Our target was a GNAT family N-acetyltransferase from the Terrabacteria group, possibly a single domain of it. The site lay along its helical residues from Glu22 to Tyr36, with neighbouring patches around Val45, Met78 and Trp103. Every structure and binding effect you will meet here was predicted by computation, and none was measured in a laboratory.

The target sequence: MTFTPLVTERLVLRPFTEDDAEDFALRRSDPDTAAYQAWRVPYSVERALALIQDVARKDGPTPGGWYQLDVERRADGMTVGDVAVYLHEHGHTAEIGYTLHTWARRKGYATEAAAALIEHLITVHGVHRIEASTHPQNIRSIRVLERLGFQQEGVKREAYWVEDEVSDDAFFGLLARDWQARGEALAV

The starting design, a 63-residue minibinder: MLKGRKFKTIDEFIKALFRDIAEFLQELLYKTKDKKLRKKLVEMIFEIYAFLYRNFPKNNRKN

Here is the predicted structure of the unmutated complex.
């Protein structure tokens, strides 16, 4: 009945608890975090708690819905960010996202967390293709996607709306077979 | 002190100062056990983020 946490060298990707709501709201309220994202600032603790309670009704990714995990640092138990996944209704395609605290950036945490999520989606859910999208100027996010082996497939002009604001949307794809071949070539 | 950083304008200094304060308050928040103090620290950080958001937009986010 519960999601088994994903453990990496430095991180644990675990289900949210209600105790995560304040940190989640603070993270989403940082203007640098929100600069290229789909939410408005300030992001209330009430909104964070509602999202966490909704996700807590699930024990993992399910077709046609979003799931999210807290990214906890093993060394000290501090939350560094979160990852999200949308599993398409047919179950063959997933979309992923990740958000770090500003102070947690440039340490490889996003790459490490996303890699664990990708591996889980491919091996446990049998996902054929993983997608991601981001603002074309979000260079940090694009570098993470490139390190993970995503290929940019285009830019949709003025396709992404948050209320009355619009932005371009760069989109990326990763095939399970390419991920698996990369892992076998790097086997240590 | 702002860690020896140099700023071209007073506006850049103000932005950097408040980002440093928010980061420091978050460090204190992780160490604080008093529930009332924790709540006040959270409120202060939210207020700093709101100030930064409204006064130093990175893109066309002026609403």
């Amino acid at each position: 009945m519960t999601f088994t946490p994903l453990v990496t060298e430095r991180l644990v990707l675990r289900p949210f608890t209600e105790d995560d709501a304040e940190d989640f709201a603070l993270r989403r309220s940082d203007p640098d975090t929100a600069a290229y994202q789909a939410w408005r600032v300030p992001y209330s603790v009430e909104r964070a708690l509602a999202l966490i309670q909704d996700v807590a009704r699930k024990d993992g990714p399910t077709p046609g819905g979003w799931y999210q995990l807290d990214v906890e640092r093993r060394a000290d138990g501090m939350t560094v960010g979160d990852v999200a996944v949308y599993l398409h209704e047919h179950g063959h395609t997933a979309e992923i996202g990740y958000t770090l605290h500003t102070w947690a950036r440039r340490k490889g945490y996003a790459t490490e967390a996303a890699a664990a999520l990708i591996e889980h989606l491919i091996t446990v859910h049998g996902v054929h293709r993983i997608e991601a999208s981001t603002h074309p100027q979000n260079i940090r996010s694009i570098r993470v996607l490139e390190r993970l082996g995503f290929q940019q497939e285009g830019v949709k002009r003025e396709a992404y709306w948050v209320e009355d604001e619009v932005s371009d949307d760069a989109f990326f794809g990763l095939l399970a077979r390419d991920w698996q071949a990369r892992g076998e070539a790097l086997a240590v | 002190m702002l860690k020896g950083r140099k700023f071209k304008t007073i506006d850049e200094f103000i932005k950097a100062l408040f980002r440093d304060i928010a980061e420091f308050l978050q460090e204190l928040l992780y160490k604080t056990k008093d529930k009332k103090l924790r709540k006040k620290l959270v409120e202060m950080i939210f207020e700093i983020y709101a100030f930064l958001y409204r006064n130093f937009p990175k893109n066309n986010r002026k609403n």

On the binder's first helix, Arg19 formed salt bridges with target Asp30 and Asp32, while Tyr30 hydrogen-bonded to target Asp23 and leaned on Met78 and Trp103. On its second helix, Val42, Ile45, Phe46 and Tyr49 surrounded target Leu26, and Tyr53 covered target Pro31 and Val41. Mutated positions below are always the binder's.

We began with glutamate in place of Tyr49, phenylalanine in place of Tyr53 and glutamate in place of Asn63, and the predicted result was a far looser binder than the starting design. No reliable complex emerged. Tyr49 had spanned target Leu26, Ser29, Asp30 and Pro31, so one plausible cost was trading that ring for a negative charge beside an aspartate.

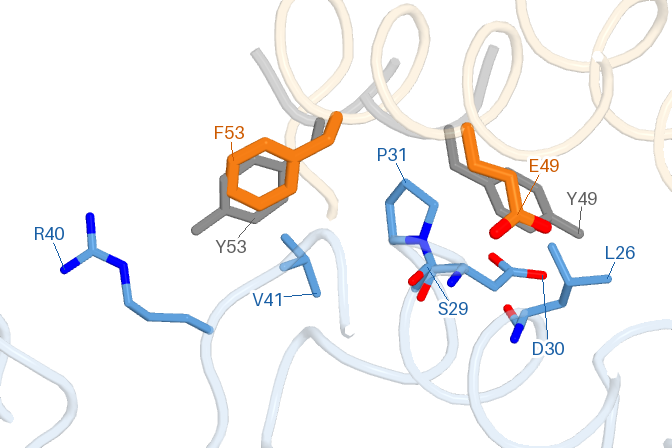
Glutamate for Tyr49 and phenylalanine for Tyr53 near target Leu26, Asp30, Pro31 and Val41, with old side chains gray, new ones orange and target residues blue. Here and below, any dashes link polar atoms that lie close in one sampled model; the text counts only contacts that most of the models share.

Threonine in place of Arg38, tyrosine in place of Ile45 and threonine in place of Tyr49 left the binder far less potent in the prediction, again without a dependable placement. Arg38 had made no lasting contact, but the other residues both touched target Leu26. Shrinking one and enlarging the other may have spoiled that fit.

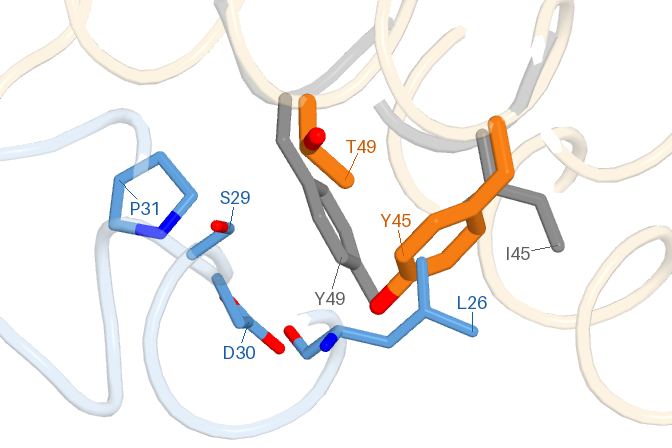
Threonine for Tyr49 and tyrosine for Ile45, overlaid on the earlier complex near target Leu26, Ser29 and Pro31.

The computed effect of serine in place of Asn60 was about neutral. This loop position gained a contact with target Tyr36, to no evident benefit.

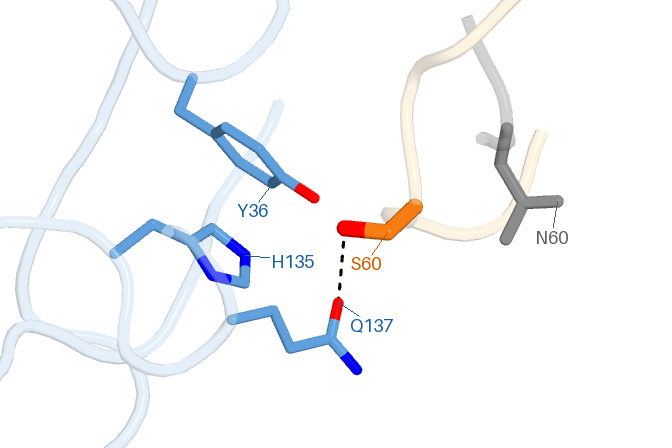
Serine for Asn60 near target Tyr36, with the old binder overlaid on the new complex.

With lysine in place of Arg19, aspartate in place of Glu23 and tryptophan in place of Tyr30, the modelled complex held about as tightly as the starting one. Lysine preserved the salt bridges, and tryptophan kept target Met78 and Trp103 but lost the hydrogen bond. The new aspartate sat near like charges on target Asp30 and Asp32, while binder Tyr53 gained a hydrogen bond to the target's backbone, so gains and losses may have cancelled.

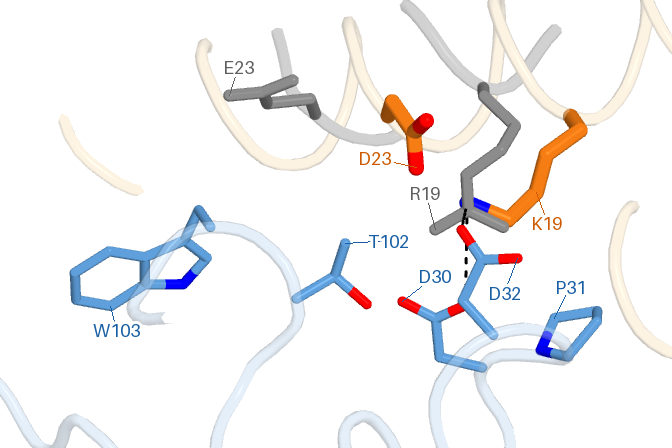
Lysine for Arg19 and aspartate for Glu23 near target Asp30, Asp32 and Trp103.

Next came glutamate in place of both Arg19 and Tyr30, with lysine in place of Val42, giving a far looser predicted binder that had no trustworthy placement. Both glutamates replaced partners of target aspartates, and the lysine put a charge by target Leu26. Any of these could have hurt.

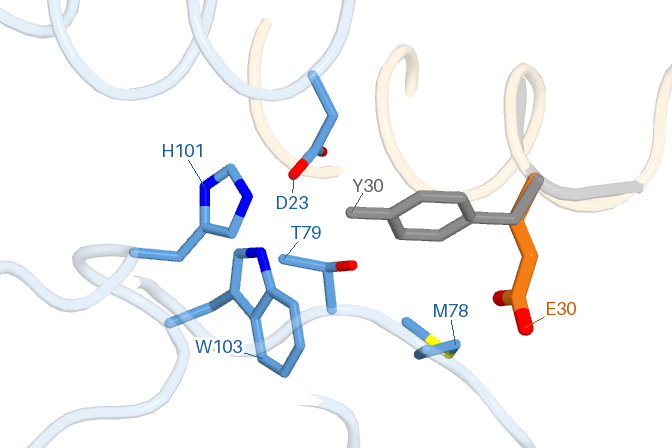
Glutamate for Tyr30, overlaid on the earlier complex near target Asp23, Met78 and Trp103.

Phenylalanine in place of Gln26, alanine in place of Tyr53 and serine in place of Asn60 made the binder more potent in the prediction, and this became the best design so far. Glutamine had only grazed target His101 and Trp103. The ring settled against both and against target Leu26, plausibly burying more nonpolar surface, although binder Tyr30 let go of Trp103. Alanine kept target Pro31 but lost Val41, and serine made no lasting contact. This trial alone could not divide the credit.

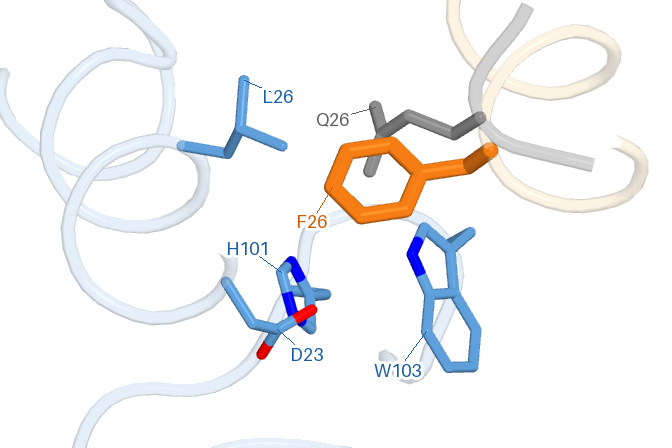
Phenylalanine for Gln26 among target Leu26, His101 and Trp103.

Against that design, the computed effect of tyrosine in place of Glu23, leucine in place of Ile45 and glutamine in place of Tyr49 was roughly neutral. The first two kept their respective partners, target Trp103 and Leu26. Glutamine lost target Pro31 but hydrogen-bonded to the backbone of target Leu26, so a ring was apparently not essential at position 49.

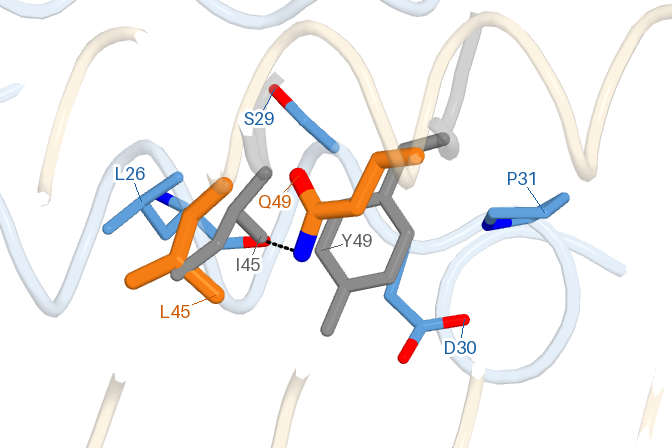
Glutamine for Tyr49 and leucine for Ile45 near target Leu26, Ser29, Asp30 and Pro31.

With methionine in place of Arg61, the complex was predicted to hold about as tightly as the best design so far. Arginine had merely brushed target Val166, and methionine found no stable partner.

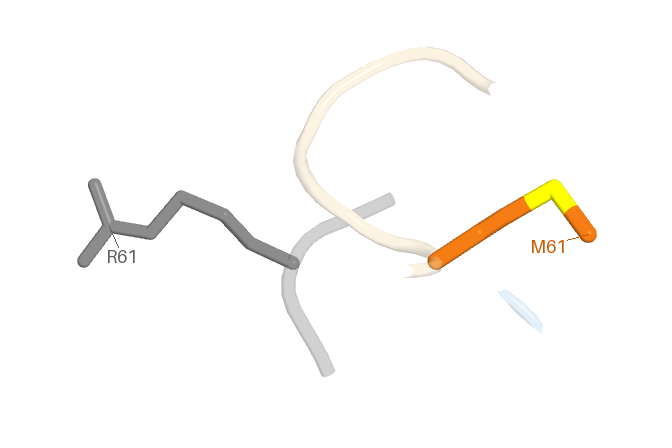
Methionine for Arg61, with the old binder overlaid on the new complex and no target residue close enough to draw.

Then we had tyrosine in place of Ala53, and the model gave a looser binder. Tyrosine kept target Pro31 and regained Val41, so the contacts did not explain the loss. As a lone reversal, though, it suggested that the alanine had contributed to the earlier gain.

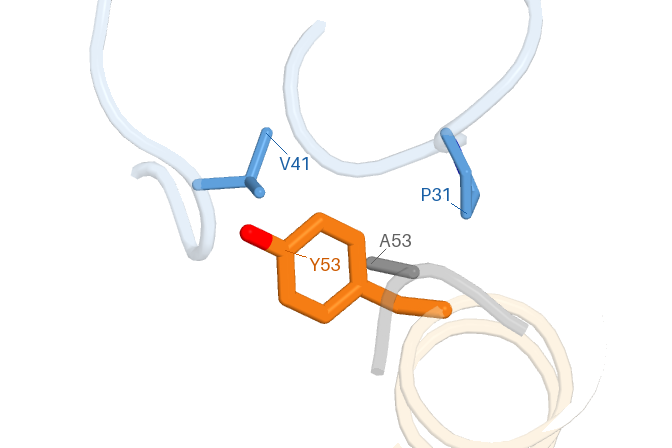
Tyrosine for Ala53 beside target Pro31 and Val41.

Phenylalanine in place of Glu23 rendered the binder more potent by prediction, and was carried forward. Both side chains lay against target Trp103, but an aromatic ring presumably suited the indole better than a carboxylate did. Binder Lys15 also gained a salt bridge to target Asp32. The earlier tyrosine here had brought no net gain, though its companion mutations clouded the comparison.

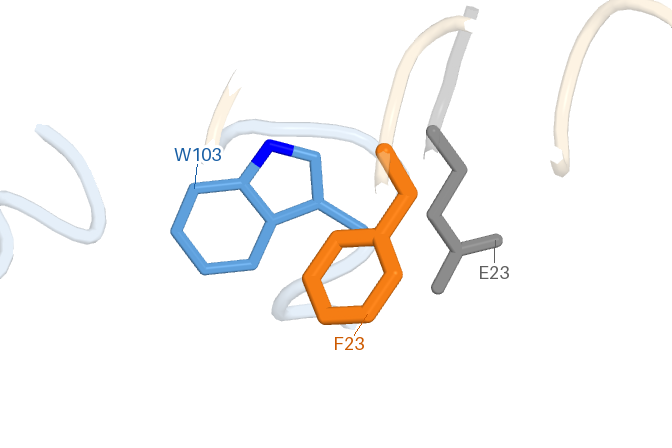
Phenylalanine for Glu23 against target Trp103.

The computed effect of histidine in place of Tyr30, tyrosine in place of Phe46 and leucine in place of Ala53 was an improvement, and all three were kept. Histidine gave up hydrogen bonds to target Asp23 and Thr79 for one to the backbone of Asp76, staying against Gly77 and Met78. Tyrosine held on to target Leu26, Ser29 and Val45, exchanged Ala25 for Pro42, and hydrogen-bonded to the backbone of Tyr43, which phenylalanine's side chain cannot do. Leucine, like alanine, touched target Pro31. The gain belonged to the group.

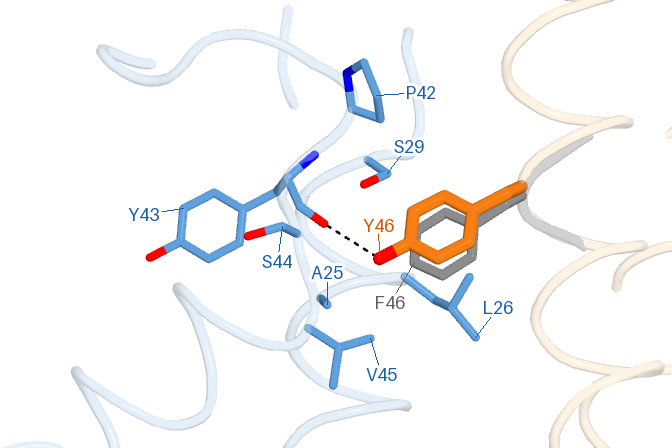
Tyrosine for Phe46 among target Leu26, Ser29, Pro42, Tyr43 and Val45.

With glutamate in place of Phe23, lysine in place of Val42 and arginine in place of Tyr46, the modelled complex held far less tightly than the best design so far. Glutamate only skimmed target Trp103, and arginine lost the tyrosine's close fit and hydrogen bond. Lysine formed a salt bridge with target Glu22, but binder Arg38 lost its own, so there was probably little to offset the missing rings.

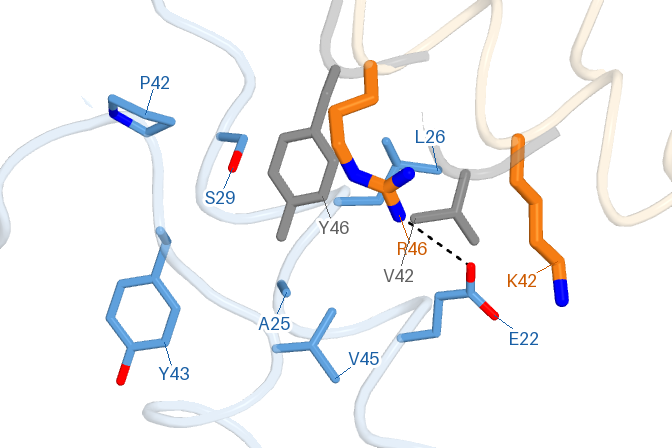
Arginine for Tyr46 and lysine for Val42 near target Glu22, Leu26 and Val45.

Isoleucine in place of Glu27, valine in place of Ile45 and aspartate in place of Asn63 gave about as tight a predicted binder as the best design so far. Positions 27 and 45 still touched target Met78 and Leu26 respectively, and the terminal residue still had no steady partner.

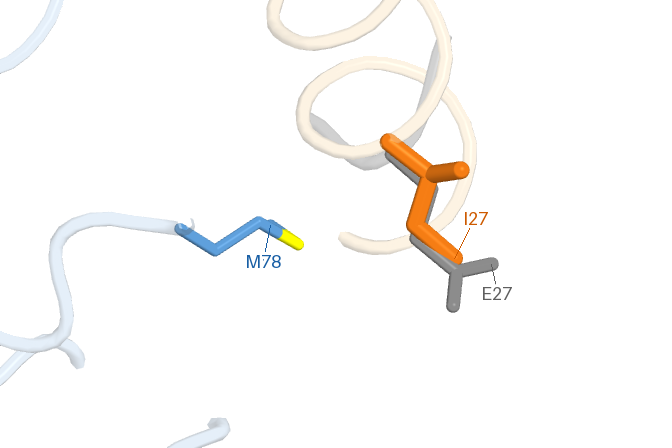
Isoleucine for Glu27 beside target Met78.

Tryptophan in place of Phe23, aspartate in place of His30 and valine in place of Tyr46 made the binder far less potent in the model, with no credible complex. The ring facing target Trp103 grew, an acid replaced the histidine by target Asp76, and valine was probably too short to span target Leu26 and Tyr43. Their effects could not be separated.

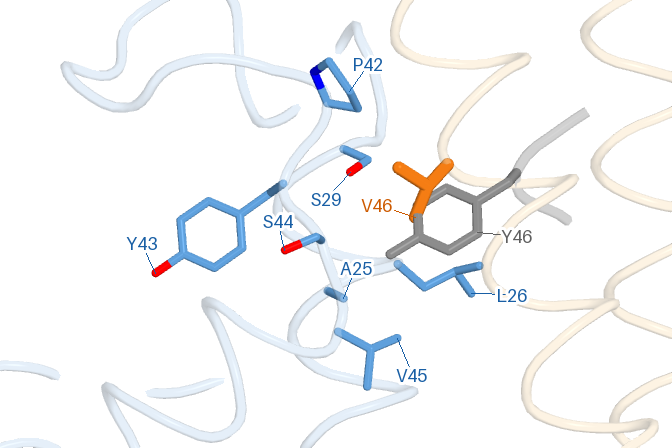
Valine for Tyr46 near target Leu26, Pro42, Tyr43 and Val45.

The computed effect of glutamate in place of His30, on its own, was a large reduction. The hydrogen bond to the backbone of target Asp76 vanished, and contact with Gly77 and Met78 became faint. Binder Phe26 also lost target Trp103, and binder Lys58 came near the like charge of target Arg140. A carboxylate likely suited this acidic neighbourhood poorly, which fitted the earlier trials with an acid here.

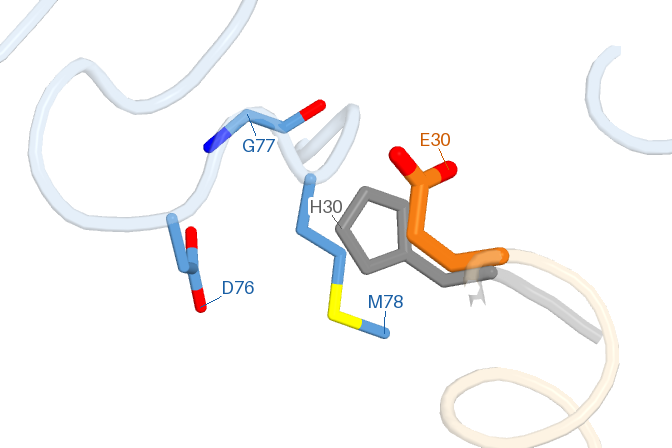
Glutamate for His30 beside target Asp76, Gly77 and Met78.

With phenylalanine in place of Leu29, arginine in place of Tyr46 and glutamate in place of Leu52, the complex was predicted to hold less tightly. Phenylalanine reached target Glu22. This time arginine hydrogen-bonded to target Ser29 and the Tyr43 backbone, but lost Pro42 and Val45. Glutamate landed near target Asp30 and Asp32, and binder Arg19 lost its hydrogen bond to target Thr102. Thinner packing and repulsion may both have mattered.

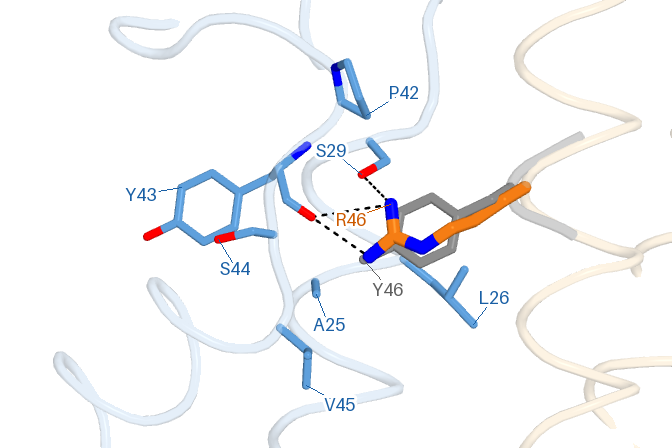
Arginine for Tyr46 near target Leu26, Ser29, Tyr43 and Val45.

Leucine in place of Phe26, phenylalanine in place of Arg38 and tyrosine in place of Leu52 produced a far looser predicted binder, which could not be placed reliably. The ring linking target Leu26, His101 and Trp103 was gone, as was the charge paired with target Glu22, while a position that had just grazed target Pro31 grew bulkier. No single cause was isolated.

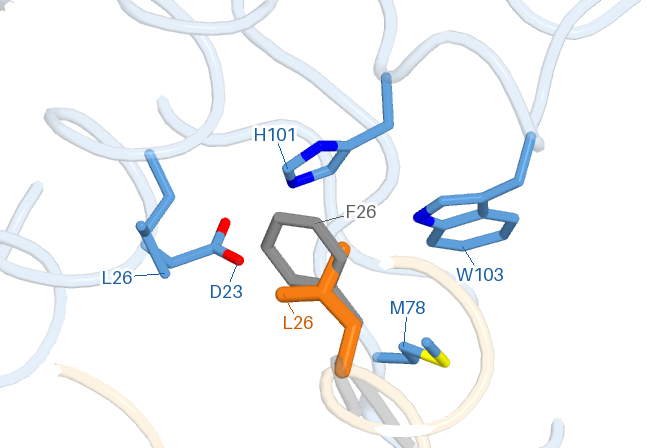
Leucine for Phe26 near target Leu26, His101 and Trp103.

The best design overall therefore carried Phe23, Phe26, His30, Tyr46, Leu53 and Ser60. It was predicted to bind far better than the start, with a confidently modelled interface.

Its sequence: MLKGRKFKTIDEFIKALFRDIAFFLFELLHKTKDKKLRKKLVEMIYEIYAFLLRNFPKNSRKN

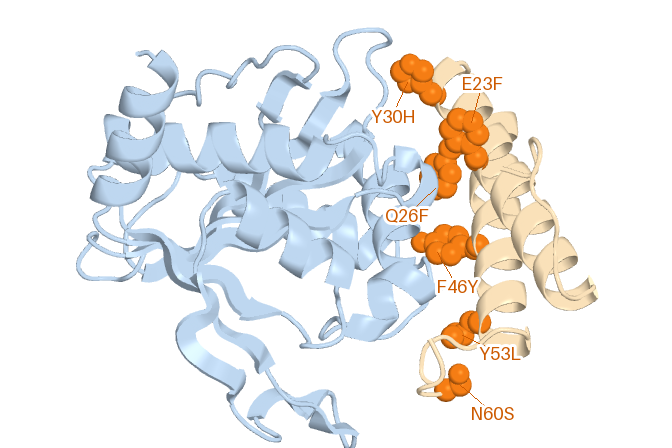
The final complex, with the target pale blue, the binder pale orange and side chains that differ from the start as orange spheres.

So what did this target want? The predictions favored phenylalanines at binder positions 23 and 26 against target Trp103, and nonpolar residues at 42 and 45 around target Leu26. They favored tyrosine at 46 and histidine at 30, each combining packing with a hydrogen bond to the target's backbone, although both arrived in one group. Positive charges at 19 and 38 complemented target Asp30, Asp32 and Glu22. Beside target Pro31, the better designs had alanine or leucine rather than tyrosine at 53, and tyrosine at 49, where glutamine was also tolerated. The mutations tried in the binder's tail appeared to matter little.

Most clearly, the predictions argued against glutamate at binder position 30. Less directly, they warned against acids at 19, 49 and 52, near the target's aspartates, and against giving up the rings at 23, 26 and 46.